# A nanobody against an RWD domain-containing protein

The nanobody covers a mostly helical surface of its target, an RWD domain-containing protein from Protostomia. This surface combines a hydrophobic patch with charged and polar residues on the helices and nearby loops.

Target sequence: MACLARLKEDIRVLETAFPRVHNRFQVLTATVDELTCRFIGRNGEKFDVQANITETYPQTAPIWFSDSEDASTLGIVGELANTKPEQFNILYQTKLLIEGYADSMI

Starting nanobody: EVQLVESGGGVVQPGGSLRLSCVASRITVSSRNMAWYRQTPGNQRDWLATITVGGLEFYADSVKGRFTVSRDNAKNTVYLQMNSLRPEDTALYYCRDISDDYWGQGTLVTVSS

A model of the two together, with the target as the first chain:
């Protein structure tokens, strides 16, 4: 079983691509259990989303949620429930999240 | 022993293009997360681009839209296509196998009039 090793490599890729100083999307925390991401809108507004990562990663998708009242954020998080098994990894999920914000013109 | 050998660096005018190559031995590039970095004297290596095992591509904002990472599995080679080059792209460019933390020796790119 390479679930943990796969997850650690995927976290490393995300933290490299989206450091806390990134101007649009930041990985704020990333552990084997959870991921917190921040999207920064064009006006500087911050949209935080969180994921719980399951022990069977990547056979099971992360469980995404947000405390945000923003309709775009809630819609984007909801769309992640429509992913296919080959998209369950956090690399794909994060790409989909970023694309959702870009498509909403934030 | 694992080796990553970069090539394709050189001198180019601003606005020009170069394609860098990273040939790997003793690892299979298609089974690794592979990345490009660059370094100027006195500074840390800056990450530029990653191509994942699954073929996803990630880019630093400074190069997004100008640089493209790719690979050719038959040649066991990773590429960095660099377009619209700027003087600030002048650096030593490195290929990296993120999975096992192997690095190449670098290839020099100079962008100057």
């Amino acid at each position: 079983m390479a679930c943990l090793a796969r997850l650690k490599e995927d976290i490393r890729v995300l933290e490299t691509a989206f450091p806390r100083v990134h101007n649009r999307f930041q990985v704020l925390t990333a552990t084997v259990d959870e991921l917190t991401c921040r999207f920064i809108g064009r006006n500087g507004e911050k949209f935080d989303v969180q994921a719980n990562i399951t022990e069977t990663y990547p056979q099971t998708a992360p469980i995404w949620f947000s405390d945000s009242e923003d309709a775009s954020t809630l819609g984007i998080v909801g769309e992640l429930a429509n992913t296919k098994p080959e998209q369950f990894n956090i690399l794909y999920q994060t790409k989909l999240l970023i694309e959702g914000y870009a498509d909403s013109m934030i | 022993e694992v080796q990553l050998v970069e090539s394709g660096g050189g001198v180019v005018q601003p606005g020009g293009s170069l394609r860098l190559s990273c040939v790997a031995s003793r690892i299979t590039v298609s089974s690794r997360n592979m990345a490009w970095y660059r370094q100027t004297p006195g500074n840390q290596r800056d990450w530029l681009a990653t191509i994942t095992v699954g073929g996803l591509e990630f880019y630093a904002d400074s190069v997004k839209g100008r640089f493209t990472v790719s690979r050719d599995n038959a040649k066991n080679t990773v590429y960095l296509q660099m377009n619209s080059l700027r003087p600030e792209d002048t650096a030593l460019y490195y290929c990296r196998d993120i999975s096992d933390d192997y690095w190449g020796q670098g290839t020099l790119v100079t962008v100057s009039s």

All structures and binding outcomes here are computational estimates, and none has been measured. Numbering runs sequentially along each chain and follows no antibody scheme. Each step mutates the nanobody and is compared with the working design, the best one up to that point.

## Step 1: L56R/I98F

In CDR2, L56 rests against target L91 and Y92. In CDR3, I98 lies against target R12 and hydrogen-bonds to it through its backbone.

The pair is predicted to be very harmful, and the variant cannot be placed reliably on the target. Arginine may suit the hydrophobic patch poorly, or phenylalanine may be too bulky beside R12.

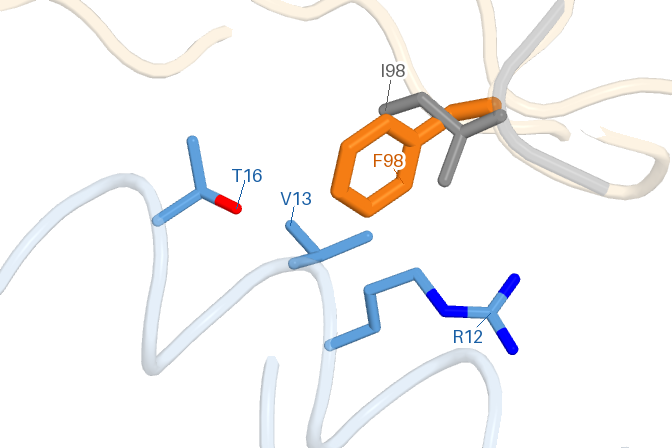
I98F overlaid on the earlier pose near target R12, V13 and T16, with the old side chain gray, the new one orange and target residues blue. These views use one predicted model apiece and draw its polar contacts as dashes; only those that persist from model to model count as bonds in the text.

## Step 2: N33I/S99M

N33 in CDR1 touches target V13, while S99 in CDR3 hydrogen-bonds to target E9.

This variant is predicted to bind far worse, with no dependable pose. Both mutations remove polar groups near an acidic part of the target, which may explain the loss.

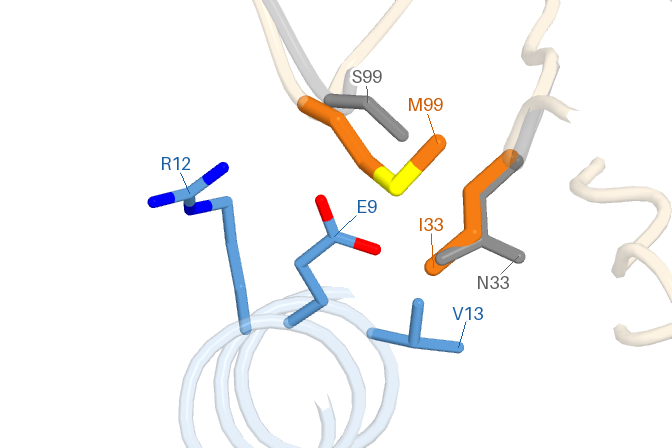
N33I/S99M overlaid on the earlier pose, with target E9, R12 and V13.

## Step 3: E57Q/F58Y

Both positions are in CDR2. The backbone of E57 hydrogen-bonds to target K95, and F58 sits among target V13, A17, F18 and L91.

The change is predicted to be harmful. Y58 keeps the contacts with V13, A17 and F18 and hydrogen-bonds to the backbone of L91, but Q57 makes no lasting contact. Nanobody R96 also comes close to target R12, pairing two positive charges. The new hydrogen bond apparently does not offset these costs.

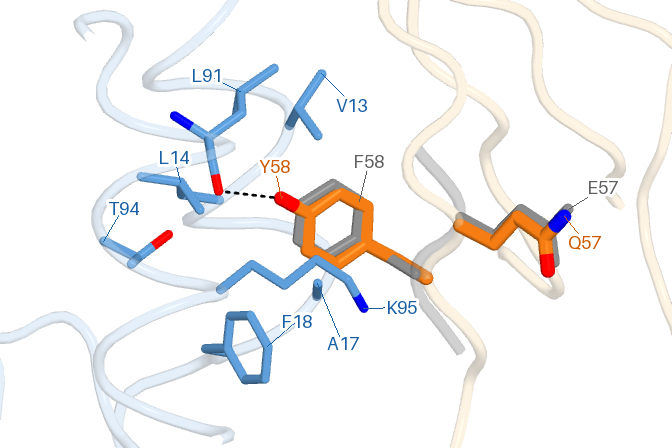
E57Q/F58Y with target V13, A17, F18, L91 and K95.

## Step 4: T50F/I98R/S99W

T50 in CDR2 only grazes target V13. I98 contacts target R12, and S99 bonds to target E9.

Predicted binding is much worse, and no clear pose emerges. Three larger side chains may crowd the helix, and R98 would put a positive charge beside R12.

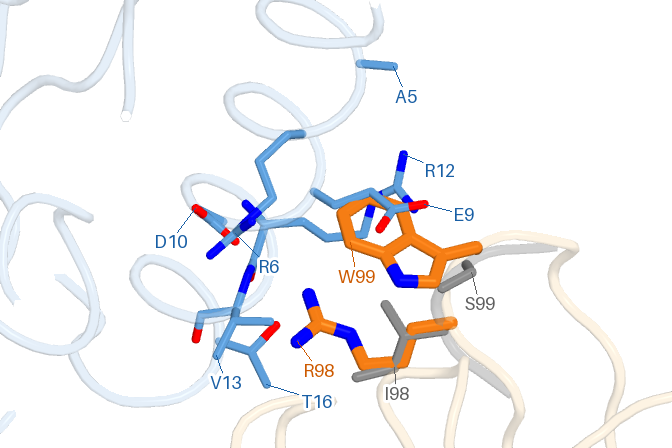
I98R/S99W overlaid on the earlier pose, with target E9, R12, V13 and T16.

## Step 5: T52S/I98Q

T52 in CDR2 leans on target L91, and I98 has its packing contact and backbone bond with target R12.

Together these are predicted to be very helpful, and the variant becomes the working design. S52 only brushes L91, while Q98 trades R12 for contact with target V13 and a hydrogen bond to target T16. Elsewhere, nanobody R32 forms a salt bridge with target E9, N33 hydrogen-bonds to target D10, and T50 settles against V13. S99 loses its hydrogen bond to E9. The nanobody may be seating more closely along the helix, though neither mutation can be credited alone.

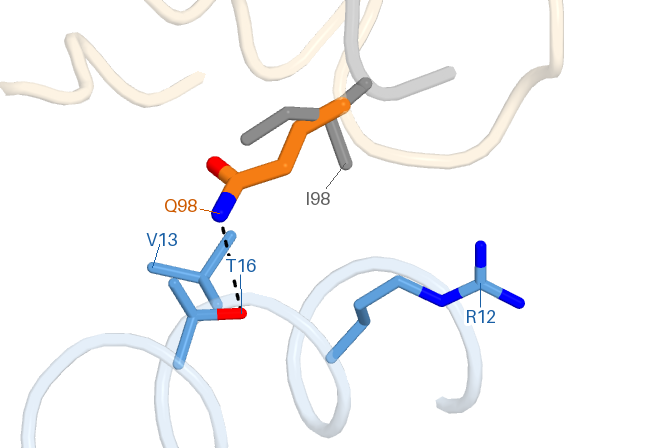
I98Q with target R12, V13 and T16.

## Step 6: R32S/N33D/S99Y

R32 in CDR1 holds the salt bridge to target E9, which S99 also touches. N33 hydrogen-bonds to target D10 and the backbone of E9, and contacts target V13.

The set is predicted to be strongly harmful and leaves the pose uncertain. Removing a positive charge and adding a negative one probably works against the acidic E9 and D10.

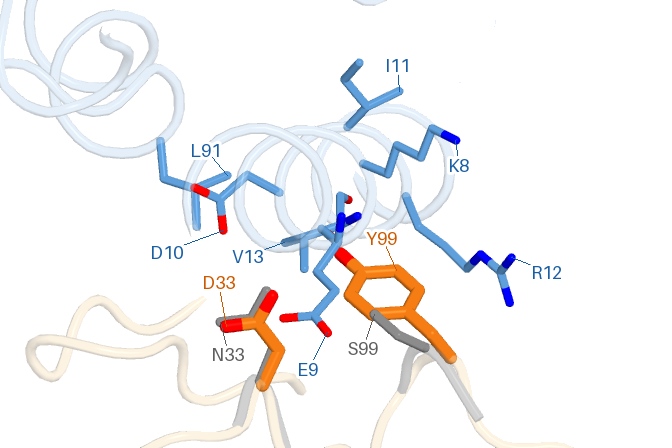
N33D/S99Y overlaid on the earlier pose, with target E9, D10, R12 and V13.

## Step 7: N33T/L56F/S99T

N33 and S99 both meet target E9, with N33 also reaching target D10 and V13. L56 now lies against target L91, Y92 and K95.

Although these substitutions are fairly conservative, the variant is predicted to bind far worse and has no trustworthy pose. Threonine may be too short to replace the bonds of N33, but the contacts offer no firm explanation.

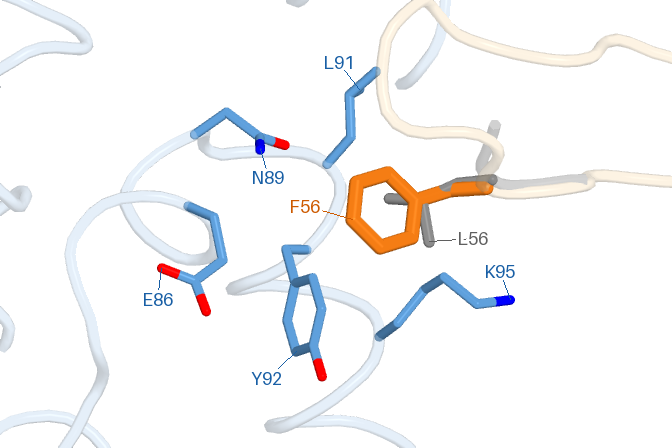
L56F with target N89, L91, Y92 and K95.

## Step 8: L56D/Q98W/S99K

L56 covers target L91, Y92 and K95. Q98 touches target V13 and bonds to target T16, and S99 sits against target E9.

The prediction is for much worse binding, without a settled pose. Lysine could in principle pair with E9, but lost hydrophobic contact at 56 or excess bulk in CDR3 may outweigh that.

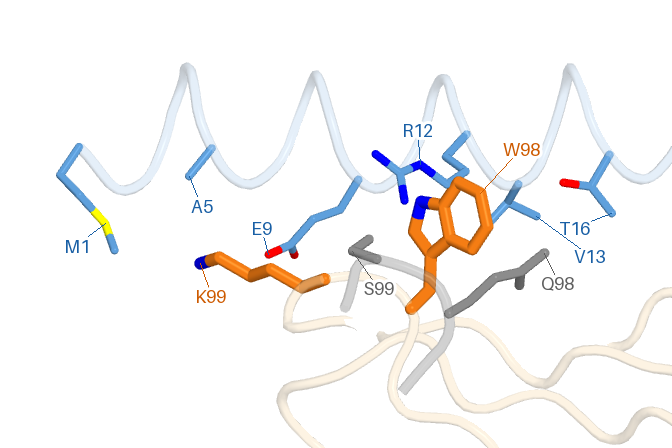
Q98W/S99K overlaid on the earlier pose, with target E9, R12, V13 and T16.

## Step 9: N33K/S52F

N33 contacts target E9, D10 and V13, whereas S52 makes only slight contact with target L91.

These mutations are predicted to be very harmful, and the nanobody finds no reliable position. Lysine complements the nearby acids in charge, so the trouble may be a lack of room for either larger side chain.

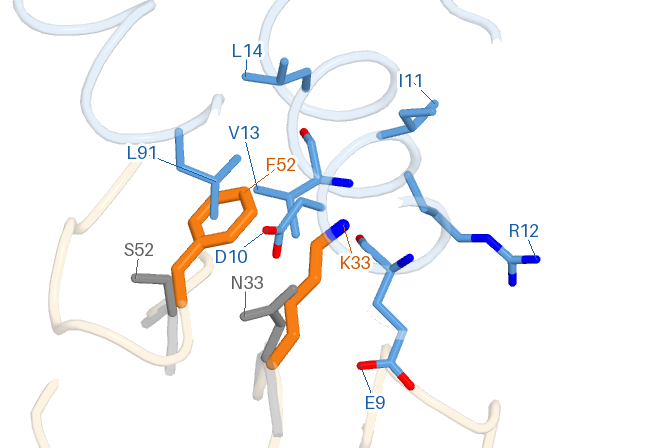
N33K/S52F overlaid on the earlier pose, with target E9, D10, V13 and L91.

## Step 10: R32Q/S52K/V53A

R32 pairs with target E9. In CDR2, S52 skims target L91 and V53 touches target R6.

This combination is predicted to bind much worse, and its placement is unresolved. Glutamine cannot form the salt bridge, and a long, charged lysine probably fits poorly beside L91.

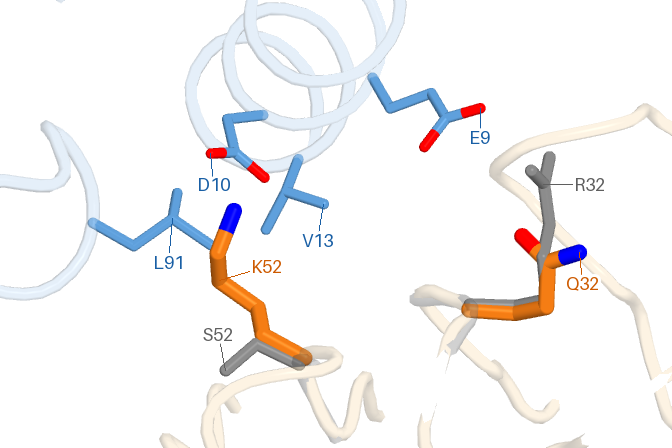
R32Q/S52K overlaid on the earlier pose, with target E9, D10, V13 and L91.

## Step 11: N33L/T50V/V53Q

N33 bonds to target E9 and D10 and shares target V13 with T50. V53 rests on target R6.

A large loss of binding is predicted, with no convincing pose. Leucine and valine resemble the residues they replace in shape but have no polar side-chain groups, so lost hydrogen bonding is a plausible cause.

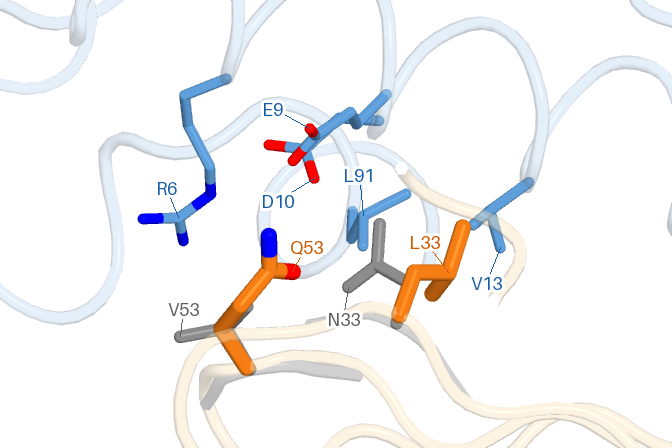
N33L/V53Q overlaid on the earlier pose, with target R6, E9, D10 and V13.

## Step 12: N33D/F58S/S99L

N33 bonds to target E9 and D10, and S99 touches E9. F58 spans target V13, A17, F18, L91 and K95.

The trio is predicted to be severely harmful and gives no credible pose. Serine would leave the hydrophobic patch largely unfilled, and aspartate would face two acids.

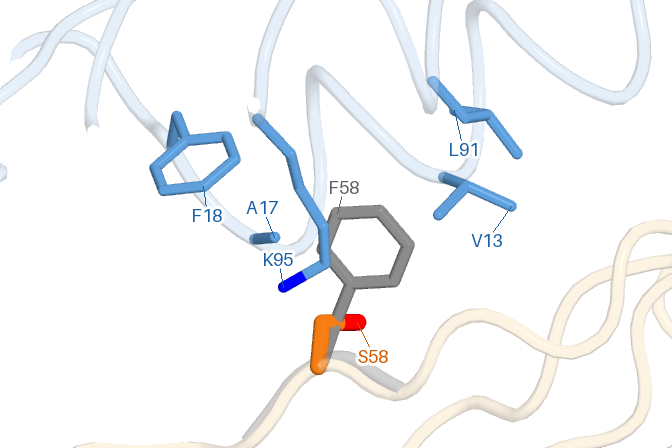
F58S overlaid on the earlier pose, with target V13, A17, F18, L91 and K95.

## Step 13: T50E/L56F/F58Y

These three CDR2 residues cover the hydrophobic patch: T50 at target V13, L56 at target L91, Y92 and K95, and F58 reaching from V13 to K95.

The variant is predicted to bind far worse, and its pose is indeterminate. Y58 permits a pose in step 3, so a charge against V13 or a ring at 56 may be the larger problem.

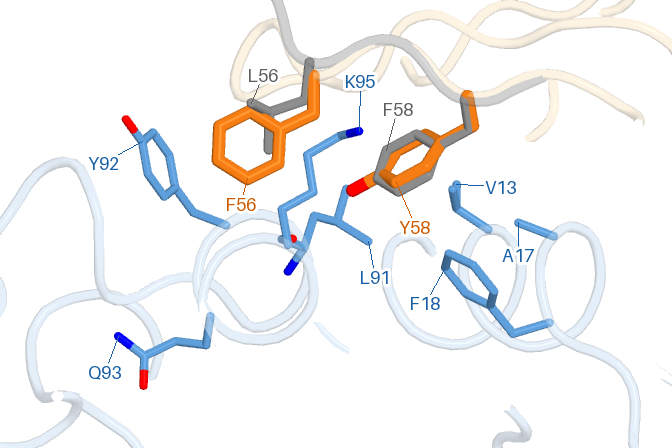
L56F/F58Y overlaid on the earlier pose, with target V13, F18, L91, Y92 and K95.

## Step 14: V53R/L56V/F58W

V53 touches target R6, while L56 and F58 meet the target around L91 and K95.

The result is predicted to be very harmful, and the nanobody adopts a different pose. R53 forms salt bridges with target D67 and E69 and hydrogen-bonds to the backbone of D67. W58 lies on target G75, and V56 has no consistent partner. The new charge pairs seem a poor substitute for the original hydrophobic fit.

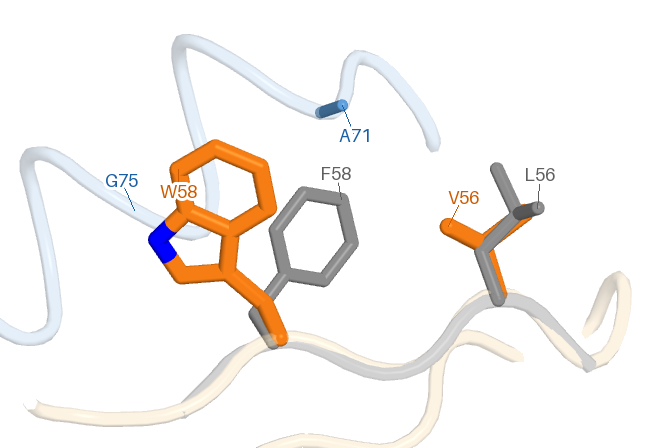
L56V/F58W with the old binder overlaid on the new pose, near target A71 and G75.

## Step 15: T50M/L56E/F58Q

T50 meets target V13, L56 meets target L91, Y92 and K95, and F58 lies across the patch between them.

Binding is predicted to be far worse, and no pose is well supported. Glutamate and glutamine would place polar groups on a largely nonpolar surface, probably at a cost that methionine cannot recover.

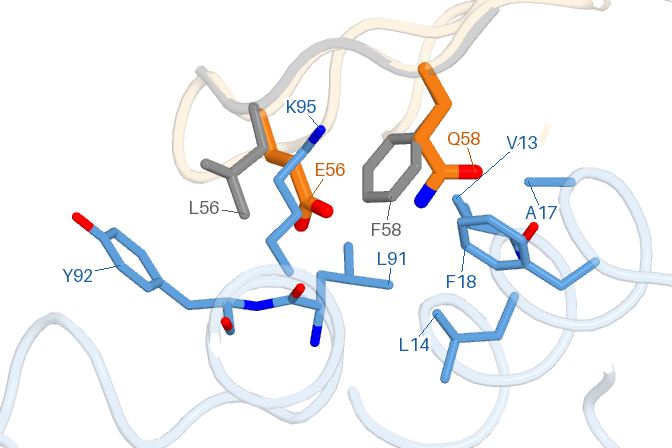
L56E/F58Q overlaid on the earlier pose, with target V13, F18, L91, Y92 and K95.

## Step 16: R96L/Q98L/S99N

All three positions are in CDR3. R96 has no stable target contact, Q98 touches target V13 and bonds to target T16, and S99 rests against target E9.

This variant is predicted to bind better and becomes the working design. L98 lies against target R12 and V13 and restores the backbone bond to R12. N99 stays on E9, and L96 still has no steady partner. Nanobody D101 gains a salt bridge with R12, while the R32–E9, N33–D10 and V53–R6 contacts with the target are lost. Removing the charge at 96 may make it easier for R12 to approach D101, but the three effects cannot be separated.

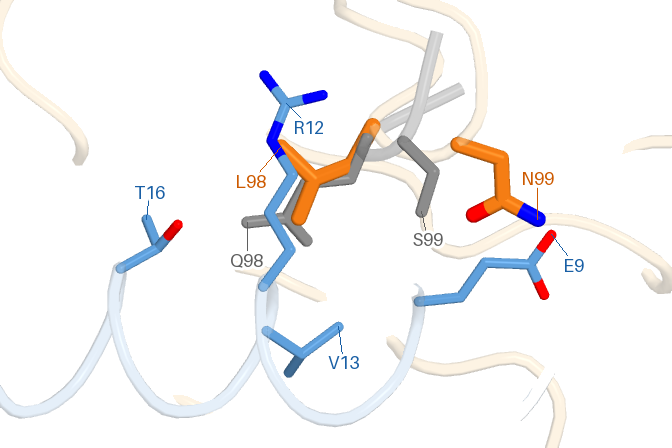
Q98L/S99N with target E9, R12, V13 and T16.

## The final design

The best design is that of step 16, which carries T52S/R96L/I98L/S99N relative to the start. It is predicted to bind far better than the starting nanobody, and its interface is modelled with confidence.

Final nanobody: EVQLVESGGGVVQPGGSLRLSCVASRITVSSRNMAWYRQTPGNQRDWLATISVGGLEFYADSVKGRFTVSRDNAKNTVYLQMNSLRPEDTALYYCLDLNDDYWGQGTLVTVSS

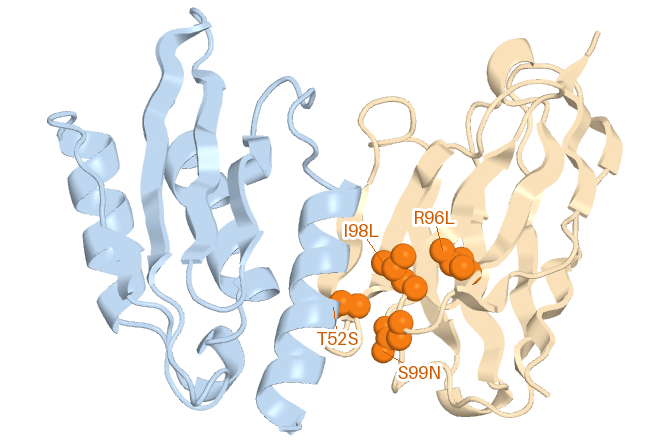
The final complex, with the target pale blue, the nanobody pale orange and side chains that differ from the start as orange spheres.

## What this target wants from a binder

The predictions favor hydrophobic cover of target V13, A17, F18, L91 and Y92. Nanobody F58 and L56 supply most of it, supported by T50 at V13, framework W47 at target T16 and A17, and the backbone bond from E57 to target K95. Near target E9 and R12, they favor a medium-sized, uncharged residue at 98, a small polar one at 99, and an acidic partner for R12 such as D101. They also favor keeping asparagine at 33 and a small residue at 52.

They disfavor aromatic bulk at 52, 98 and 99, charges on the hydrophobic patch, and like charges beside target E9, D10 or R12. Every variant that replaces N33, T50, L56 or F58 is predicted to bind worse. Because each step combines mutations, these preferences are inferences from the overall pattern.